# Designing a nanobody against a bacterial DUF6504 domain-containing protein

The target, a DUF6504 domain-containing protein: MITEIDEPIKVGAVFGADCIGGKKIKPVWFAWKGRQYRIKEVTYTWTNKEGRAVIYYFSVTDSQNLYEIAYNTETMVWRLMAVEVEG

The starting nanobody, numbered sequentially rather than by an antibody scheme: EVQLVESGGGLVQAGGSLRLFCAASGFTVSRVPMAWLRQAPGKRREWVAMIFRLGTKFYADSVKDRFTISRDNAKNTVSLQMNSLKPEDTAIYFCAAAEKEGEITPDNLDHWGQGTQVTVSS

A model of the two together, with the target as the first chain:
């Protein structure tokens, strides 16, 4: 079941030149609704612009579920865009 | 064999609308990121819209609020509704898919359609 969320979240990330997808940032966990989710794999990355803001997008999994999360490089806010709960 | 086939292009007056369709075979559109790109004469291909597996959507600033990407999983198709068309929207529109994991760039999209011409007259 796919659920659209679009909510701000707290994210732990690693910064560096060799993170993922040509980006200098890689998410490694996020917190949502009082629970922490460890990111096991980042499968897709994407960059878009909204006005002058560059937004990084990440498709991630925690071994149970799929998530799409976004990082606004101008505001430094992360958002959980959507989740798919696998049976 | 993977195939993407675009349709719905044509000639339309400025202010008009068109709906493009992309029929996919050989894979399921709901399992990978799907995109529309366009190329005007003498220009590089540019992103128009993308939809990720979980339905997160992205639009180029130039088409935001005028174009809508949609996915029909039952028909295994992706569509692009294009409203309030302007002459600068004139281009060949391509459907593409990112089946291989990684950073999604125009250079690493795995599957492409043949393109459909959209011409917007002033």
């Amino acid at each position: 079941m796919i659920t659209e969320i679009d909510e701000p979240i707290k994210v732990g990330a690693v910064f560096g030149a060799d993170c993922i997808g040509g980006k200098k940032i890689k998410p490694v966990w996020f917190a949502w609704k009082g629970r922490q989710y460890r990111i096991k794999e980042v499968t897709y990355t994407w960059t878009n612009k909204e006005g002058r803001a560059v937004i990084y997008y990440f498709s991630v999994t925690d071994s149970q579920n799929l998530y799409e999360i976004a990082y606004n490089t101008e505001t430094m806010v992360w958002r959980l865009m959507a989740v798919e709960v696998e049976g | 064999e993977v195939q993407l086939v675009e349709s719905g292009g044509g000639l339309v007056q400025a202010g008009g609308s068109l709906r493009l369709f992309c029929a996919a075979s050989g894979f399921t559109v709901s399992r990978v990121p799907m995109a529309w790109l366009r190329q005007a004469p003498g220009k590089r291909r540019e992103w128009v819209a993308m939809i990720f597996r979980l339905g997160t959507k992205f639009y180029a600033d130039s088409v935001k609020d005028r174009f809508t990407i949609s996915r029909d999983n039952a028909k295994n198709t992706v569509s692009l509704q294009m409203n309030s068309l302007k002459p600068e929207d004139t281009a060949i529109y391509f459907c593409a898919a990112a089946e291989k994991e990684g950073e999604i760039t125009p250079d690493n999209l795995d599957h492409w359609g043949q393109g459909t011409q959209v011409t917007v007259s002033s």

Every structure and outcome here is a computational prediction, and none comes from an experiment.

## The binding loops and the target's strands

What happens with glycine in place of the binder's Arg53 in CDR2, together with tyrosine in place of Ala98 in CDR3? Arg53 rests against the target's Leu66 and forms salt bridges with Glu84 and Glu86, while Ala98 has a backbone hydrogen bond to target Tyr44.

Predicted affinity decreases, so the starting design remains the parent, the design that each variant is built on and compared with. The bond to Tyr44 survives, but the arginine's side-chain contacts vanish. Their loss is a plausible cause, though the tyrosine may share the blame.

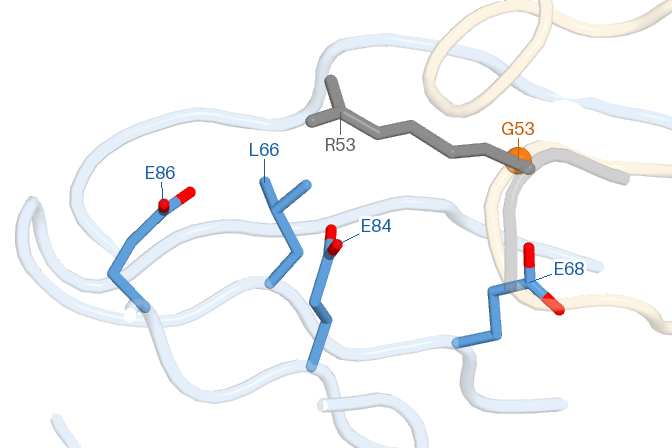
Glycine in place of Arg53 near target Leu66, Glu68, Glu84 and Glu86, with the old side chain gray, the new one orange and target residues blue. Each close-up shows one of several predicted models, with close polar atoms joined by dashes; the text counts only contacts that most of the models share.

What about histidine in place of Glu103? This CDR3 glutamate touches the target's Gly21, pairs with Lys23 and hydrogen-bonds to Thr45.

Predicted affinity hardly moves, and the parent stays. Histidine gives up the salt bridge but keeps the hydrogen bond and reaches target Trp46, while binder Lys64 pairs with target Glu50. The gains may offset the loss.

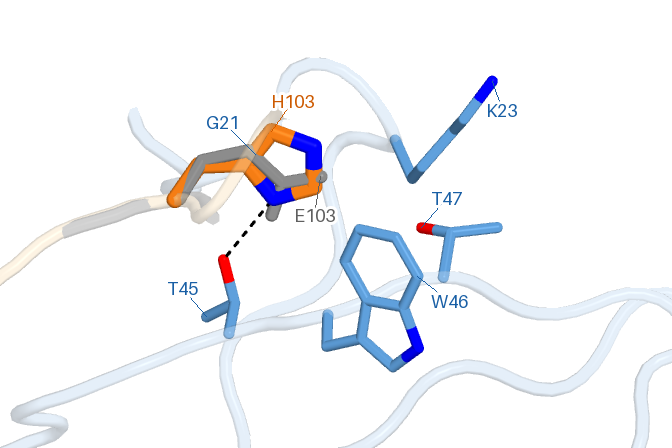
Histidine in place of Glu103, beside target Gly21, Lys23, Thr45 and Trp46.

In CDR1, Val32 only grazes target Tyr44. Does methionine in place of Val32 matter?

It is expected to make little difference and is not kept. Methionine finds no lasting contact with the target, which suggests a peripheral position.

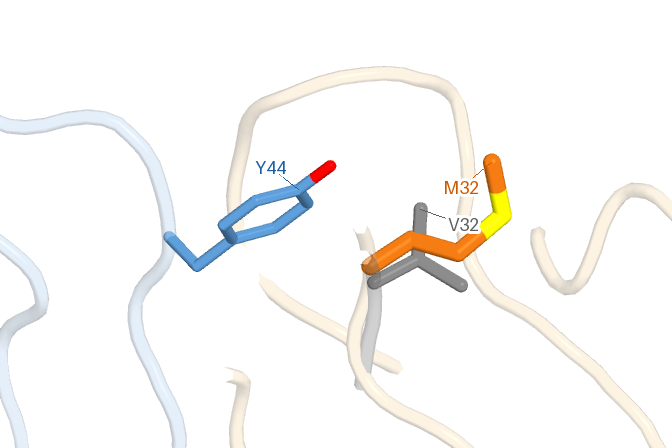
Methionine in place of Val32, near target Tyr44.

The backbone of Gly102 in CDR3 hydrogen-bonds to the target's backbone at Thr43 and Thr45. How does glutamine in place of Gly102 fare?

This edit is expected to hurt. The Thr43 bond goes, as do backbone bonds from CDR2 to target Glu68. Glycine may allow a close approach that a side chain disturbs, shifting the neighboring loop too.

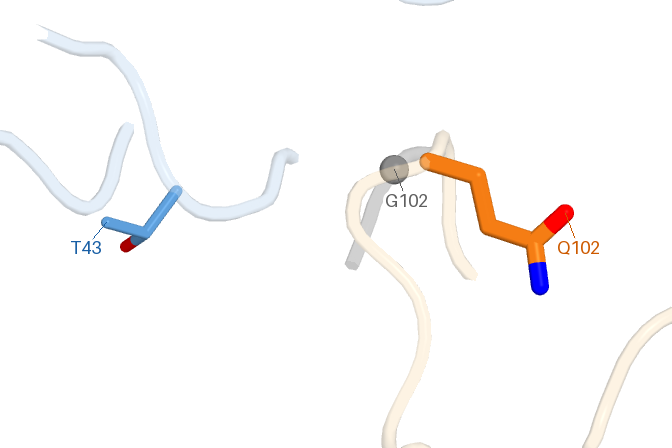
Glutamine in place of Gly102, beside target Thr43.

And asparagine in place of Ile104? This CDR3 isoleucine lies against target Tyr44 and Trp46, its backbone paired with that of Thr45.

Predicted affinity decreases sharply. The variant cannot be placed reliably on the target, so there are no new contacts to interpret. Those aromatic rings probably need a nonpolar partner, a role an amide fills poorly.

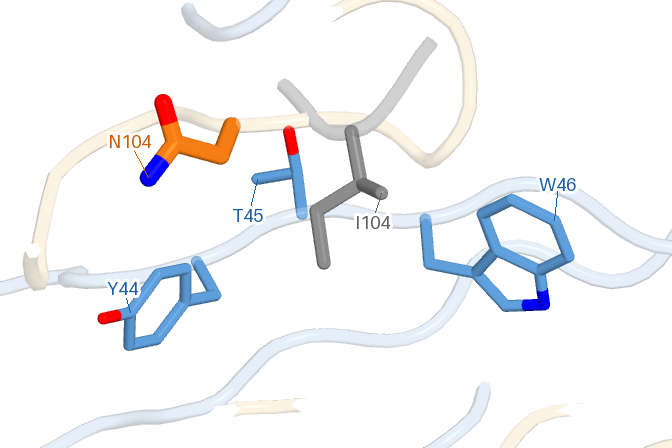
Asparagine in place of Ile104, overlaid on the parent's pose beside target Tyr44, Thr45 and Trp46.

What follows from threonine in place of Gly55 in CDR2, plus glutamine in place of Glu101 in CDR3? Gly55 just brushes target Glu68, while Glu101 touches target Thr43 and sits near another negative charge, target Glu41.

Predicted affinity increases, and this variant becomes the parent. Thr55 meets target Glu4 and makes a backbone bond to Glu68, while Gln101 lies against target Thr43 and Tyr44. Relief of charge repulsion and the added bond could each contribute, but their effects cannot be separated.

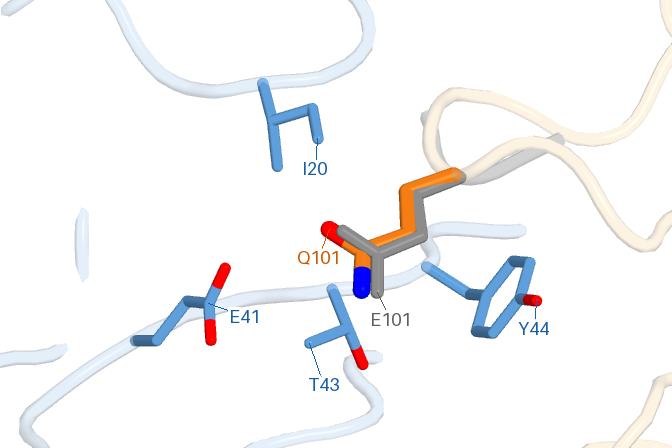
Glutamine in place of Glu101, near target Glu41, Thr43 and Tyr44.

## CDR2 and the surface around target Glu68

Binder Phe52 spans a patch including target Trp46, Tyr57 and Glu68, and binder Leu54 nestles among target Ile2, Leu66, Tyr67, Ala82 and Val83. What would you expect from arginine in place of Phe52 with phenylalanine in place of Leu54?

The pair is expected to hurt badly. Arg52 gains a salt bridge to Glu68 but loses the ring's packing, while Phe54 keeps leucine's neighbors without its backbone bond to Glu68. Burying a charge or crowding the leucine's site could be responsible.

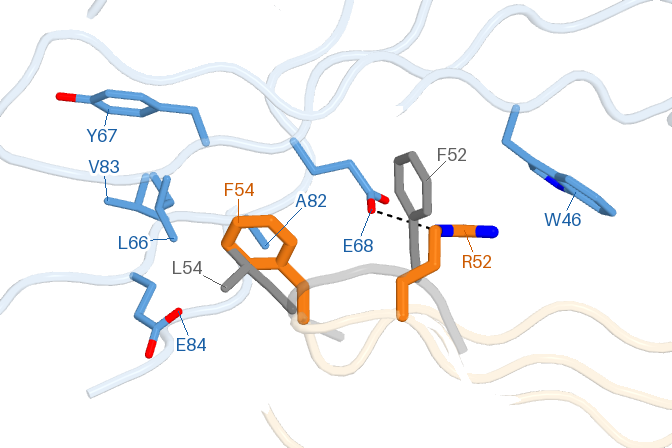
Arginine in place of Phe52 and phenylalanine in place of Leu54, among target Trp46, Leu66, Tyr67 and Glu68.

How about lysine in place of Arg53 with leucine in place of Phe58? In this parent, Arg53 hydrogen-bonds to target Thr43 and touches Tyr44, Ser59 and Leu66. Phe58 meets target Trp46, Asn48 and Tyr57.

Predicted affinity decreases. Lys53 retains only the backbone bond to target Glu68, and Leu58 no longer reaches Asn48. Positive charge alone may not replace arginine's broad, hydrogen-bonding tip, although either edit could carry the cost.

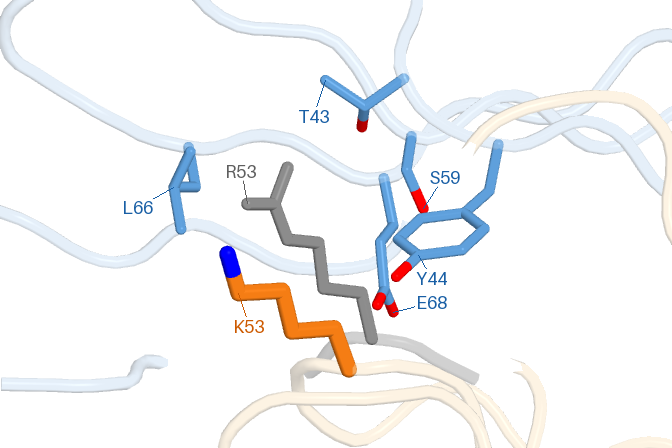
Lysine in place of Arg53, near target Thr43, Tyr44, Ser59, Leu66 and Glu68.

Return to binder Leu54, with its largely nonpolar surroundings and backbone bond to target Glu68. What does asparagine in place of Leu54 do?

It brings a large decrease in predicted affinity. Asparagine touches only target Ile2 and Glu84, and the backbone bond is gone. A polar amide apparently cannot fill this site as leucine does.

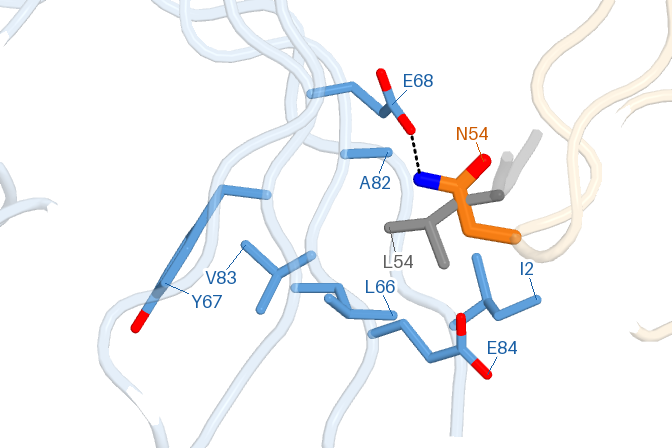
Asparagine in place of Leu54, among target Ile2, Leu66, Tyr67, Glu68 and Glu84.

The binder's Phe58 still leans on target Trp46, Asn48 and Tyr57. What comes of threonine in place of Phe58?

The edit is expected to help, and it enters the parent. Threonine keeps those neighbors and hydrogen-bonds to Trp46. Binder Tyr59 gains a backbone bond to Asn48, binder Thr56 reaches target Met81, and binder Arg53 pairs with target Glu84. A small hydroxyl-bearing side chain may let this stretch settle closer.

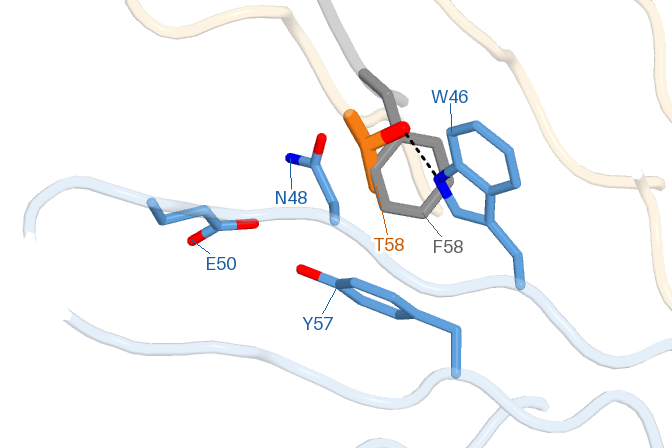
Threonine in place of Phe58, beside target Trp46, Asn48, Glu50 and Tyr57.

What of tryptophan in place of Leu54, where leucine's contacts still include target Leu66, Tyr67, Ala82 and Val83?

Predicted affinity decreases steeply. Tryptophan loses Tyr67, Val83 and the backbone bond to target Glu68. That bond also disappears in the phenylalanine and asparagine variants, suggesting that leucine's size and shape matter along with its nonpolar character.

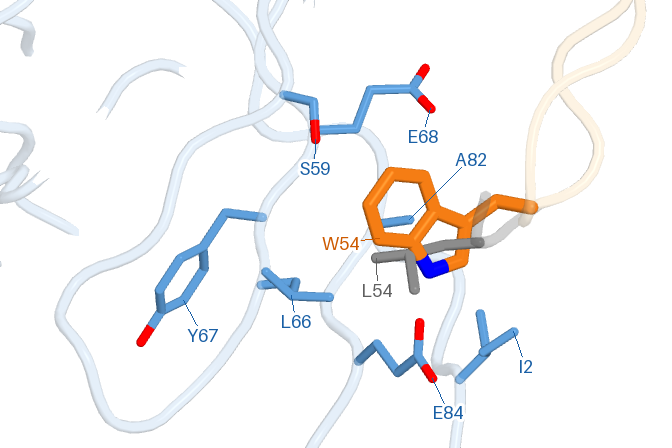
Tryptophan in place of Leu54, among target Ile2, Leu66, Tyr67, Glu68 and Ala82.

Binder Thr56 touches target Tyr57 and Met81, and bonds to Glu68 through both backbone and hydroxyl. How does lysine in place of Thr56 compare?

It is expected to hurt greatly. Lysine pairs with target Glu50 and hydrogen-bonds to Tyr57, but abandons Glu68, and binder Arg53 loses its backbone bond there too. The new salt bridge seems a poor exchange for that network.

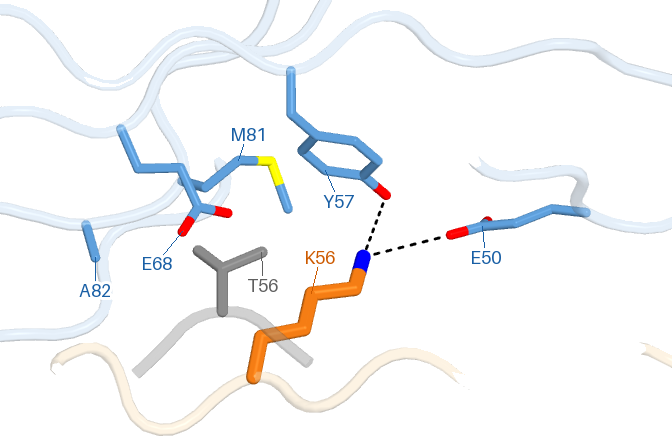
Lysine in place of Thr56, near target Glu50, Tyr57, Glu68 and Met81.

And alanine in place of Phe52, whose ring now contacts target Trp46, Tyr57 and Glu68?

Predicted affinity increases, making this variant the parent. Alanine touches only Trp46. Binder Thr56 also reaches that ring and binder Lys64 pairs with target Glu50, but binder Trp47 loses its contact with Trp46 and Thr58 its hydrogen bond. The contacts do not clearly explain the gain; perhaps less bulk eases the fit.

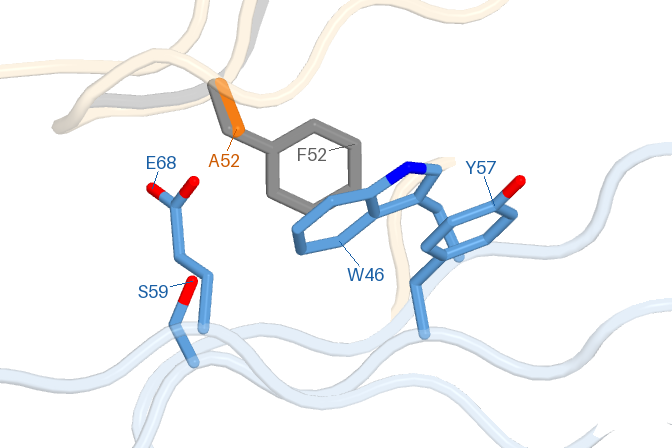
Alanine in place of Phe52, beside target Trp46, Tyr57, Ser59 and Glu68.

## CDR3 and CDR1 around target Tyr44

Binder Gln101 rests against target Thr43 and Tyr44, near Glu41. What does arginine in place of Gln101 bring?

Predicted affinity is essentially unchanged, so glutamine stays. Arginine keeps Thr43 and forms a salt bridge with Glu41 but leaves Tyr44, possibly an even trade.

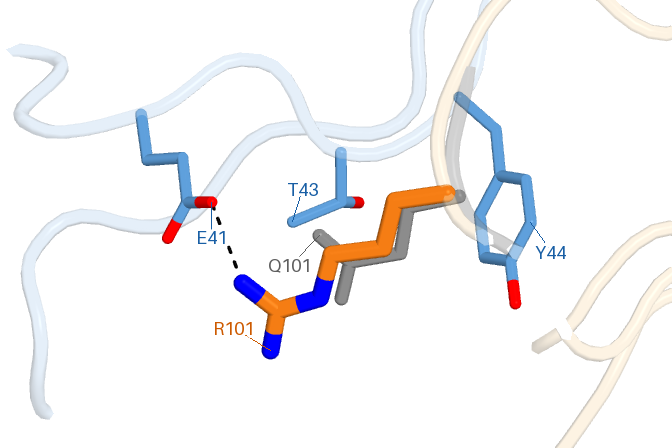
Arginine in place of Gln101, near target Glu41, Thr43 and Tyr44.

Starting from the same contacts with target Thr43 and Tyr44, how does lysine in place of Gln101 do?

It is expected neither to help nor to hurt, and the parent stands. Lysine makes the same trade as arginine. Pairing with target Glu41 may only just repay the lost contact and the cost of stripping water from the charges.

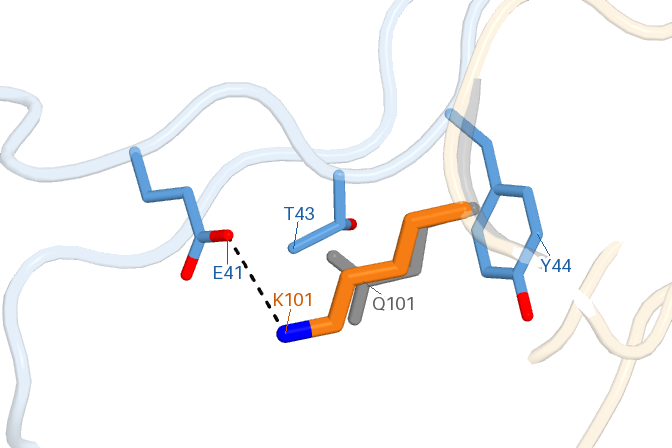
Lysine in place of Gln101, near target Glu41, Thr43 and Tyr44.

In CDR1, Pro33 sits against target Tyr44. What is the effect of leucine in place of Pro33?

Predicted affinity decreases. Leucine contacts target Trp46 instead, and binder Ile104 loses its hold on that ring. The longer side chain may displace a useful contact, and proline may also help shape the loop.

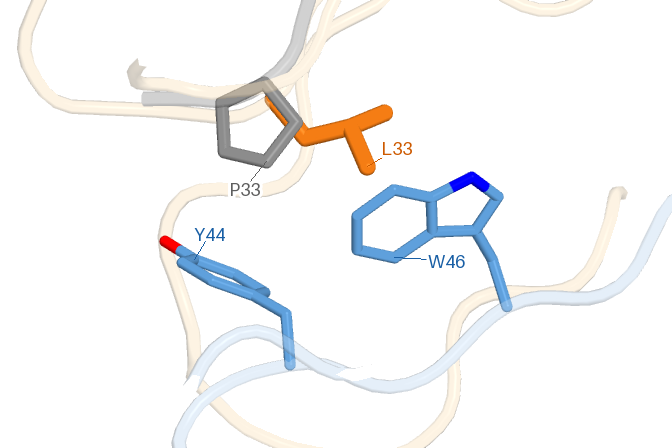
Leucine in place of Pro33, beside target Tyr44 and Trp46.

## The whole interface

The best design carries Ala52, Thr55, Thr58 and Gln101, and its predicted affinity is far above that of the starting nanobody, with a confidently modelled interface.

Its sequence: EVQLVESGGGLVQAGGSLRLFCAASGFTVSRVPMAWLRQAPGKRREWVAMIARLTTKTYADSVKDRFTISRDNAKNTVSLQMNSLKPEDTAIYFCAAAEKQGEITPDNLDHWGQGTQVTVSS

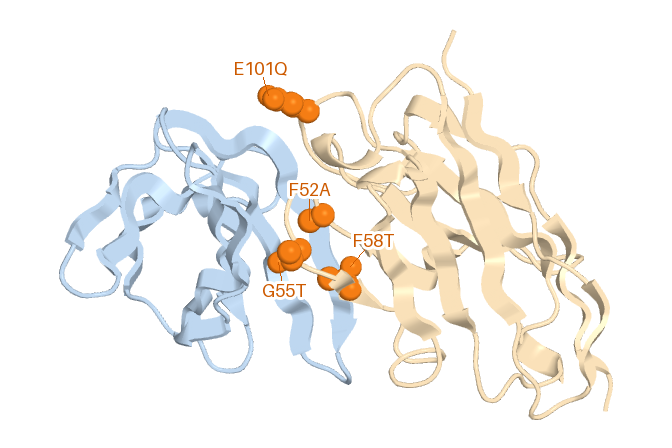
The final complex, with the target pale blue, the binder pale orange and side chains that differ from the start as orange spheres.

So what does this target want from a binder? The predictions favor well-fitted nonpolar anchors: Leu54 in the site lined by target Leu66, Tyr67 and Val83, and Ile104 against target Tyr44 and Trp46. They also favor preserving hydrogen bonds, with Thr56 and the CDR2 backbone gripping target Glu68, and Gly102 lying along the target's backbone.

Around that core, the predictions favor compact binder residues: Pro33, Ala52 and Thr58. Keeping Arg53 and adopting Thr55 with Gln101 also look useful, though that evidence comes from paired edits. Position 101 accepts glutamine, arginine or lysine about equally.

The predictions argue against a polar amide at either anchor, a bulky ring at 54, and long side chains at 33, 56 or 102. A new salt bridge is no guarantee of higher predicted affinity, least of all when it costs the hydrogen bonds to target Glu68.